Designing a minibinder against ribonuclease VapC

Target, ribonuclease VapC from a Dehalococcoidia bacterium: MKYLLDTVTLSDPFAPRPNEGVAAWVASQPDDLLCTSVICLGEIRRGLAALGPGSKRSRIERWLADATAGLLEMPILPLTIEVAERWGSMIGLLERTGRRPQLIDSLIAATALVHGLTVVTRNTRDFESCGVVTLNPWT

Starting binder: MRRRRRRRRRRRRRRGRRPFRRVRFYISQLKIAVDNPGILPVIKALKNVLRNNSGDDPEEAEELLRELDEIEREVEEYERQ

The predicted pose of the binder on its target:
């Protein structure tokens, strides 16, 4: 594993204008280099729950069911004790310097740090204070 | 048909490292977005990935190209409504 896909990267096909360069980059990676976080699936579920009833909601629900049934075909990394401890250490040090990253991003960053992964994201600035390596496939 | 199943086992011994798993993952996502013509450039990009790497598993590449063709037709049908 080398790359941890954030929520925006993982869900790009559902964007109003999905990015063909992101798709080509993701599709061209060797099978064993990509993973994501349980937090990213939670964020997709949260966005889905904010949609009113309708066919778009139903289609995304089916996709989430299929993804958790194995069609995602990449590791979905849990929030382990080691991740939680790394996250706590990271946040505590950042608070001493007045830095306050968003909670979700910091959990993703801590997961990436524990596993030595690069975070694949559109929003590299959101991770700058977390000390994680980032890659932006939109560029 | 029987030629597609003619024991092309060589690729299966390395199936954990094939780029086509990522294309298959994308196909599952695109199937639920056929009401969005904005996915057409993504379909084209995935076809190019398959064509550029078809030698890894030509039968799987052809199958996935057919699936992408079908999604593309569904988008076009949706647009005519």
């Amino acid at each position: 594993m080398k790359y941890l896909l954030d929520t925006v990267t993982l869900s790009d096909p559902f964007a109003p204008r999905p990015n063909e360069g992101v798709a080509a980059w993701v599709a061209s990676q060797p099978d064993d280099l990509l993973c994501t976080s349980v937090i990213c699936l939670g964020e997709i579920r949260r966005g889905l729950a904010a949609l009113g009833p309708g066919s778009k909601r139903s289609r995304i629900e089916r996709w989430l069911a299929d993804a958790t049934a194995g069609l995602l075909e990449m590791p979905i990394l849990p929030l382990t004790i080691e991740v939680a401890e790394r996250w706590g250490s990271m946040i505590g040090l950042l608070e001493r310097t007045g830095r306050r990253p968003q909670l979700i991003d910091s959990l993703i960053a801590a997961t990436a740090l524990v596993h030595g992964l690069t975070v694949v994201t559109r929003n590299t600035r959101d991770f700058e204070s977390c000390g994680v390596v980032t890659l932006n496939p939109w560029t | 048909m029987r030629r597609r199943r003619r024991r092309r086992r060589r690729r299966r011994r390395r199936r954990g490292r094939r780029p086509f798993r990522r294309v298959r993952f994308y196909i599952s996502q695109l199937k639920i977005a056929v009401d969005n013509p904005g996915i057409l450039p993504v379909i084209k990009a995935l076809k190019n990935v398959l064509r550029n790497n078809s030698g890894d598993d030509p039968e799987e590449a052809e199958e996935l190209l057919r699936e992408l063709d079908e999604i593309e037709r569904e988008v076009e049908e949706y647009e005519r409504q």

Every structure and every effect on binding described here comes from computation, not experiment.

1. Problem: What does S28Y/N36A, in the binder's helix 2 and the following loop, do? Solution: Predicted binding is greatly reduced. Y28 packs against target W63 and hydrogen-bonds to target D66, but A36 cannot keep asparagine's hydrogen bonds to the target backbone at A15 and P16. That loss may outweigh the gain, though either edit could be responsible.

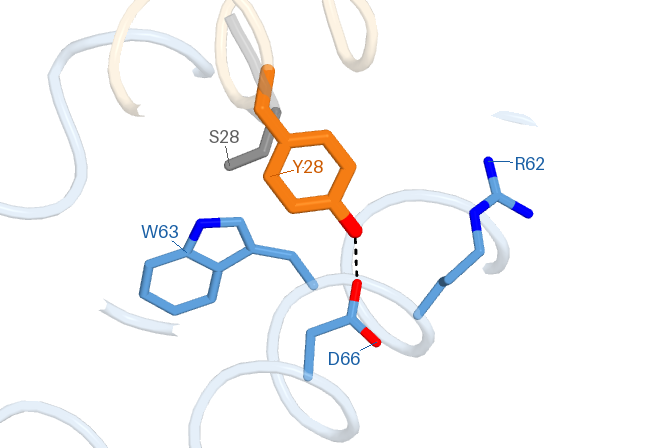
S28Y beside target R62, W63 and D66, with the old side chain gray, the new one orange and target residues blue. Each close-up shows one of several predicted models, with close polar atoms joined by dashes; a bond that most other predictions lack is treated as absent in the text.

2. Problem: How does R15F/L30S, in helices 1 and 2, fare? Solution: The variant is predicted to bind more weakly. Binder position 15 has no lasting contact either way, and S30 loses leucine's light touch on target P13. Contacts also shift in helix 3, so the small polar serine may alter how the helices settle.

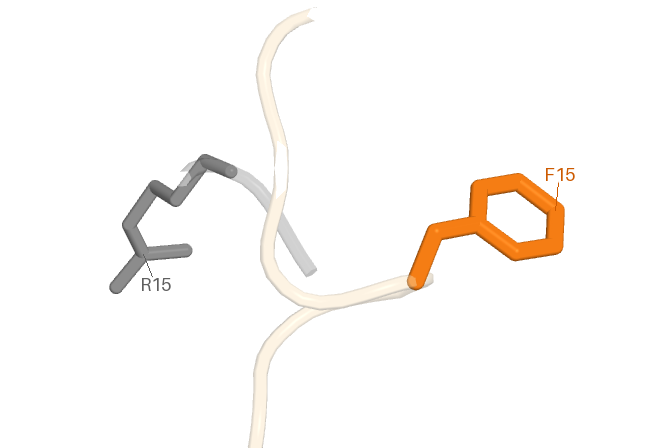
R15F, with the old binder laid onto the new pose and no target residue close enough to draw.

3. Problem: What follows from R15K/R21K, in helices 1 and 2? Solution: Predicted binding is essentially unchanged. K15 makes no steady contact. K21 still lies against target D31 and E73 but loses arginine's salt bridge and hydrogen bond to E73, which therefore seem dispensable.

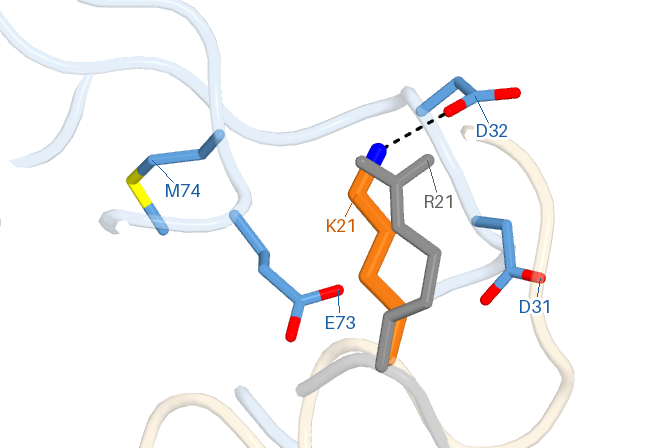
R21K beside target D31, D32, E73 and M74.

4. Problem: What about R21K/R22K, at the start of helix 2? Solution: Predicted binding stays about the same. K21 again gives up the bonds to target E73. K22 keeps a salt bridge to target D31 and rests on target V26, A27 and L34, so one long, positive side chain apparently substitutes for another.

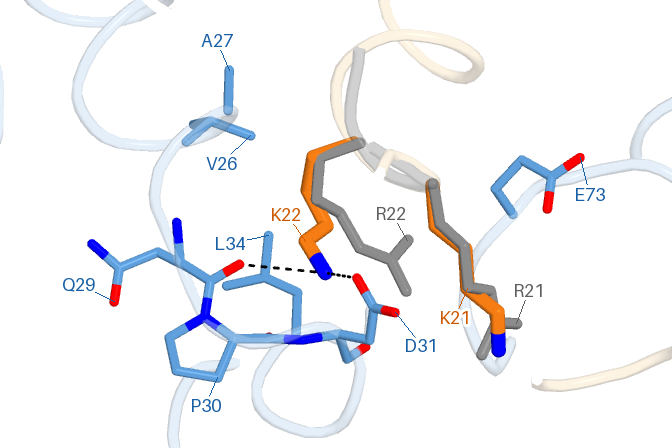
R21K/R22K near target V26, A27, D31, L34 and E73.

5. Problem: What is the effect of P41A/V42A, in helix 3? Solution: Predicted binding is sharply reduced. A41 still meets target E20, but A42 only grazes target P18 and A23, where valine sits snugly. Thinner hydrophobic packing is a plausible cause, as is losing proline's rigidity.

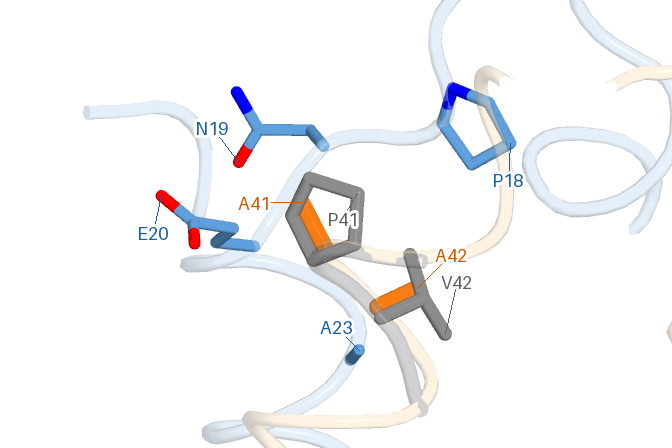
P41A/V42A beside target P18, N19, E20 and A23.

6. Problem: How does F25D/Q29E, in mid-helix 2, compare? Solution: The variant is predicted to bind far more weakly, and it cannot be placed reliably on the target. In the starting binder, F25 lies among target L10, L72 and M74, while Q29 hydrogen-bonds to the target's L10 backbone. Burying negative charges on this oily surface is probably costly.

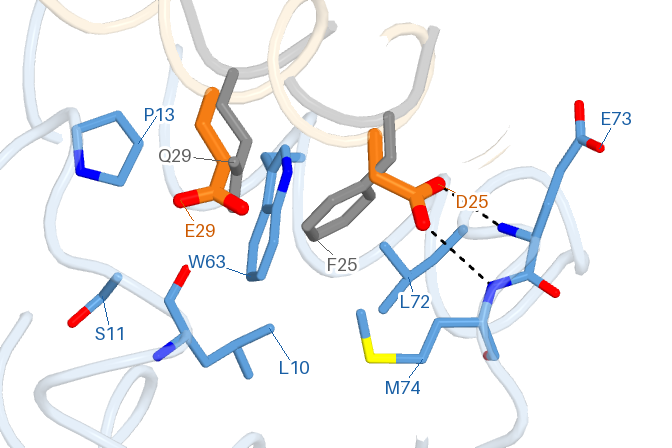
F25D/Q29E near target L10, P13, W63, L72 and M74.

7. Problem: What happens with G16Q/G38D, in the first loop and helix 3? Solution: Predicted binding is about unchanged. Q16 finds no steady partner, while D38 gains a salt bridge to target R17. Such a pairing at the rim may add little because water competes for both charges.

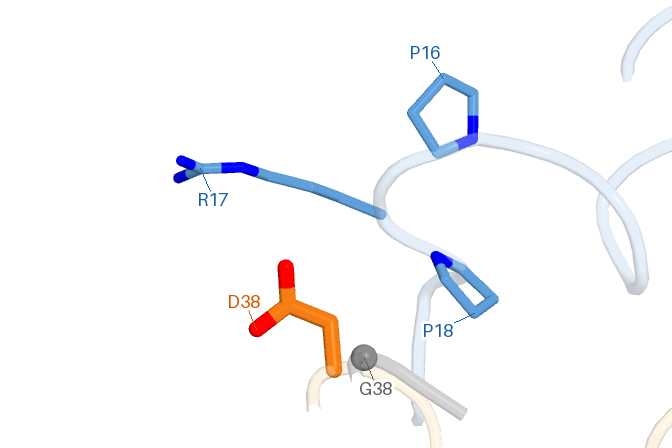
G38D beside target P16, R17 and P18.

8. Problem: What does L46K/V49I, in helix 3, bring? Solution: Predicted binding is greatly reduced, and no dependable bound structure emerges. Originally, binder L46 and V49 cover target A23, A24 and A27. This alanine patch offers lysine no countercharge and may leave little room for isoleucine, but the two effects cannot be separated.

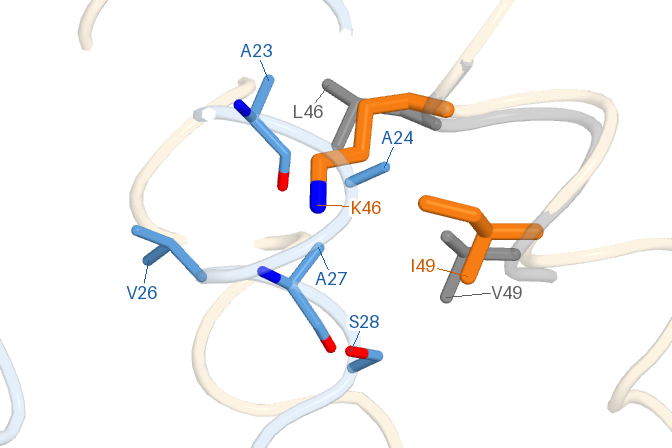
L46K/V49I laid onto the earlier design's pose, near target A23, A24 and A27.

9. Problem: How does F25W/Y26F, in helix 2, turn out? Solution: The variant is predicted to bind much more weakly. Both rings keep their partners, and W25 also reaches target W63, although binder R22 slips off target V26. These contacts do not explain so large a drop.

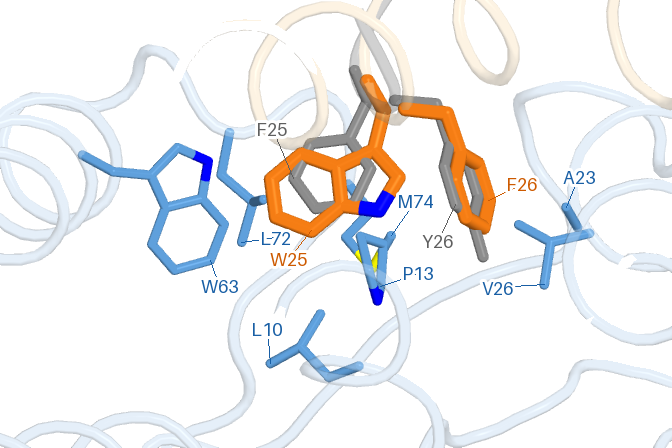
F25W/Y26F among target L10, P13, A23, V26, W63, L72 and M74.

10. Problem: What comes of R21N/A33M, in helix 2 and the following loop? Solution: Predicted binding is improved, and this variant replaces the start as the best design so far. N21 trades the bonds to target E73 for a hydrogen bond to target D31. Where alanine merely brushes target P13, M33 reaches target F14 and K56. The added nonpolar contact may help, though neither edit is tested alone.

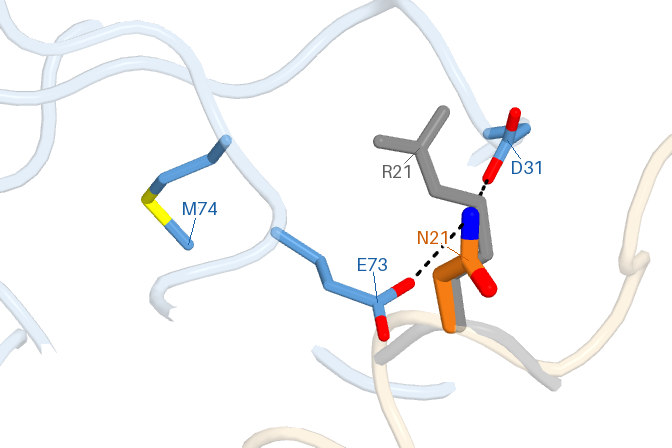
R21N beside target D31, E73 and M74.

11. Problem: What does N36I do in the loop after helix 2? Solution: Predicted binding is greatly reduced. Isoleucine cannot make asparagine's hydrogen bonds to the target backbone at A15 and P16, and it hardly reaches P16. Binder M33 also leaves target K56. This lone edit suggests that the target loop needs a polar partner.

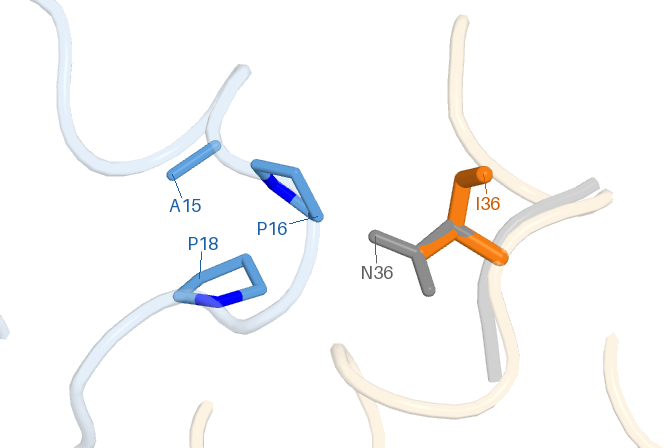
N36I beside target A15, P16 and P18.

12. Problem: How does N21K/L46I, in helices 2 and 3, fare? Solution: Predicted binding is essentially unchanged. K21 stays against target D31 and E73, and I46 covers target A23 as leucine does. Binder position 21 appears tolerant of several polar side chains.

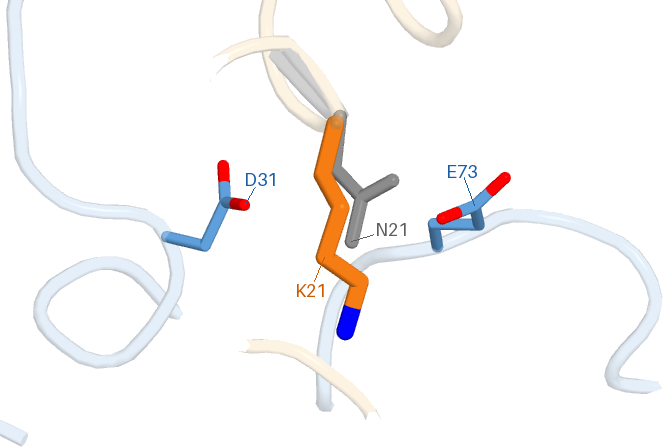
N21K beside target D31 and E73.

13. Problem: What about R22N/K47R, also in helices 2 and 3? Solution: The variant is predicted to bind more tightly, and both edits are carried forward. N22 gives up the salt bridge to target D31 and hydrogen-bonds to the target backbone at V26 and Q29. A short amide may fit the end of this target helix well. R47 has no steady contact, but an indirect contribution remains possible.

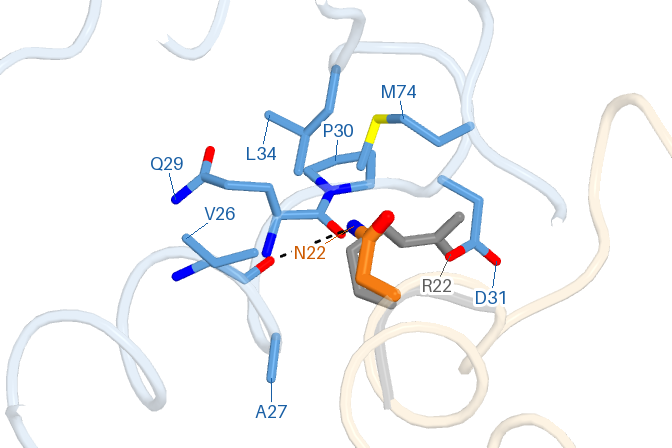
R22N near target V26, A27, Q29, D31 and L34.

14. Problem: What is the effect of Y26R, in helix 2? Solution: Predicted binding stays about level. R26 keeps contact with target P13 and V26, leaves target A23, and hydrogen-bonds to the target backbone at T9 and L10. Meanwhile binder N22 loses its bond to target V26, so gains and losses may cancel.

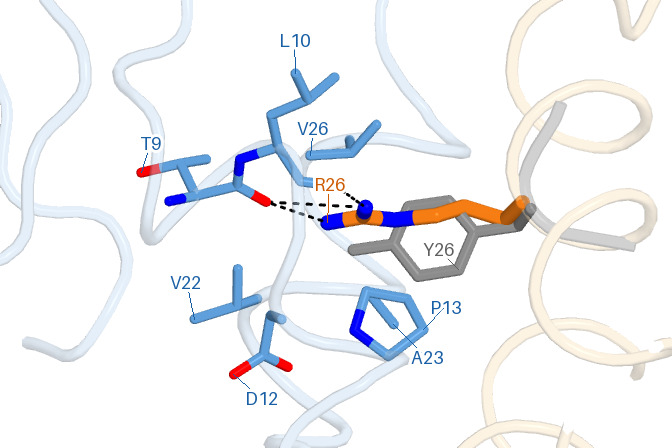
Y26R near target T9, L10, P13, A23 and V26.

15. Problem: What happens with M33Q/N36I, in the loop after helix 2? Solution: The variant is predicted to bind far more weakly. Q33 hydrogen-bonds to the target backbone at P13, F14 and A15, while I36 rests on target P16 without asparagine's bonds. The new polar contacts apparently cannot make up for N36I, which is costly by itself.

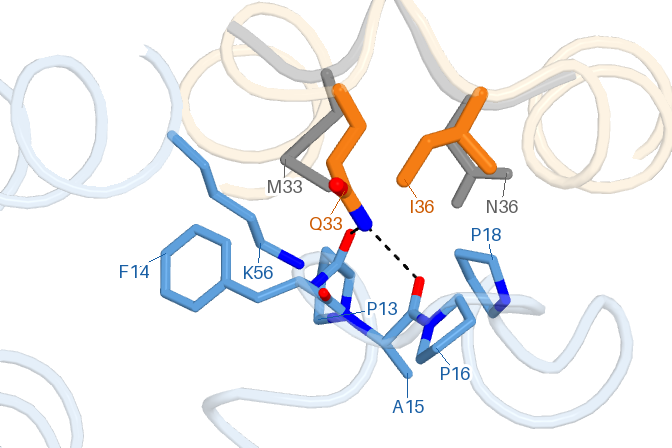
M33Q/N36I near target P13, F14, A15, P16 and K56.

16. Problem: How does Y26L, in helix 2, compare? Solution: Predicted binding is improved, making this the best design so far. L26 leaves target P13 and settles on target A23, V26 and A27. Binder V23 and L46 gain contacts on the same patch. A compact aliphatic side chain may let both binder helices nestle against these small nonpolar residues.

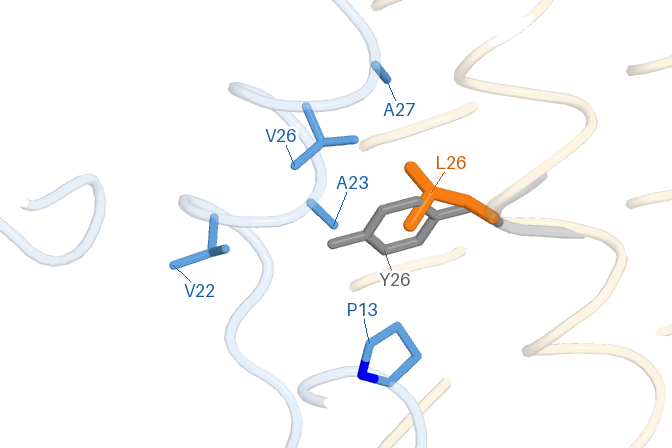
Y26L beside target P13, V22, A23, V26 and A27.

17. Problem: What follows from R4E, in helix 1? Solution: Predicted binding is essentially unchanged. Neither side chain has a lasting contact with the target, which probably explains why reversing the charge matters so little.

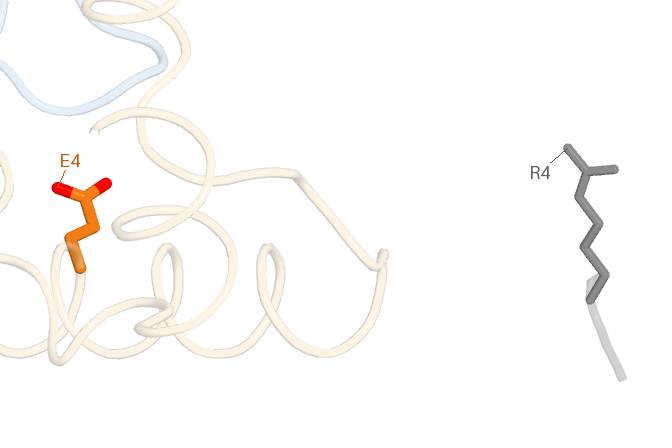
R4E, with the old binder laid onto the new pose and no target residue near enough to show.

18. Problem: What does R13K/L26V, in helices 1 and 2, do? Solution: Predicted binding is about the same. Binder position 13 stays out of contact. V26 holds on to the target's own V26 but not its A23 or A27, and binder N22 loses a hydrogen bond to the target backbone. The contacts do not show why these losses are tolerated.

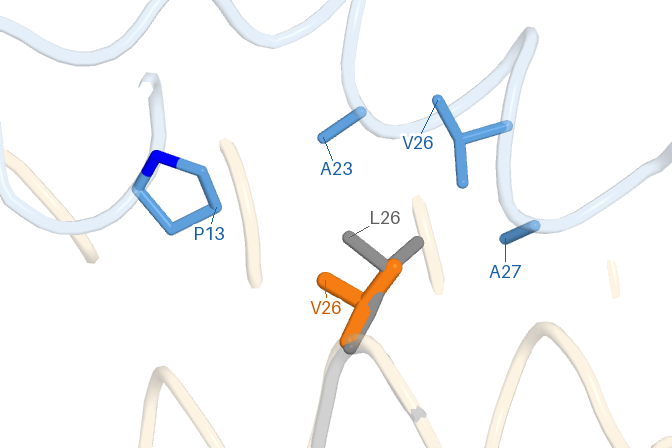
L26V beside target P13, A23, V26 and A27.

19. Problem: How does L26V/I32V, in helix 2, turn out? Solution: Predicted binding is about unchanged. Binder V26 again covers less of the target, while V32 keeps isoleucine's contacts with target F14, R59, I60 and W63. Either branched hydrophobic side chain seems to suit this pocket.

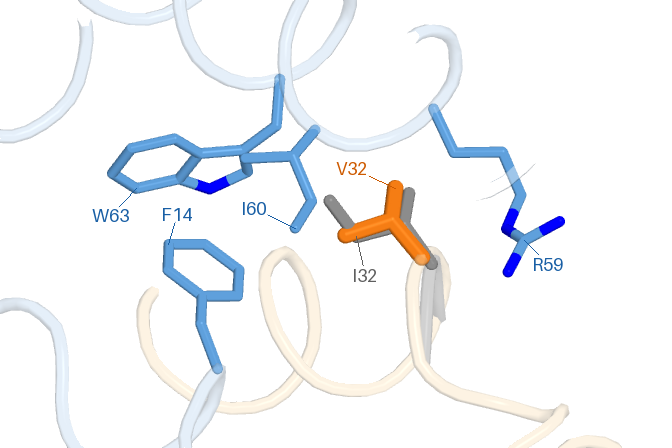
I32V among target F14, R59, I60 and W63.

The best design overall is variant 16, which carries R21N/R22N/Y26L/A33M/K47R and is predicted to bind far more tightly than the start.

Final binder: MRRRRRRRRRRRRRRGRRPFNNVRFLISQLKIMVDNPGILPVIKALRNVLRNNSGDDPEEAEELLRELDEIEREVEEYERQ

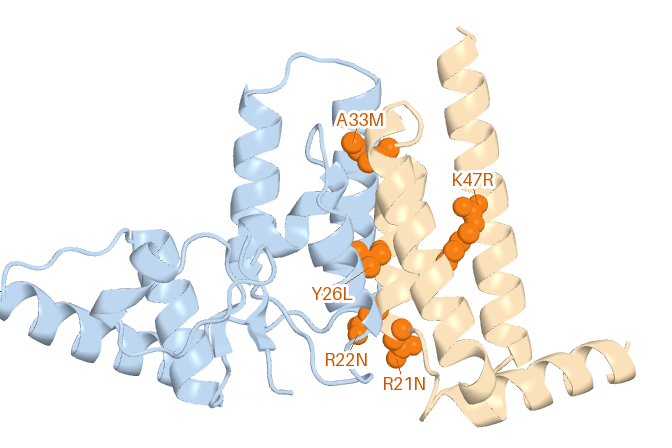
The whole final complex, with the target pale blue, the binder pale orange and side chains that differ from the start as orange spheres.

The predictions favor a binder whose helix 2 presents a hydrophobic face: F25 against target L10, W63, L72 and M74, leucine or valine at 26 against target V26, and isoleucine or valine at 32 beside target F14 and W63. Methionine at 33 extends this face, and nonpolar side chains at binder positions 42, 46 and 49 cover target P18, A23, A24 and A27.

Around this core, the predictions favor neutral amides that hydrogen-bond to the target backbone. The evidence is clearest for binder N36, and binder N22 and Q29 make similar bonds. Binder position 21 accepts several polar residues, and the salt bridges tested at positions 21, 22 and 38 appear optional.

The models argue most directly against a nonpolar residue at binder position 36. On the less certain evidence of paired edits, they also disfavor acids at 25 and 29, tryptophan at 25 with phenylalanine at 26, alanines at 41 and 42, lysine at 46 with isoleucine at 49, and phenylalanine at 15 with serine at 30.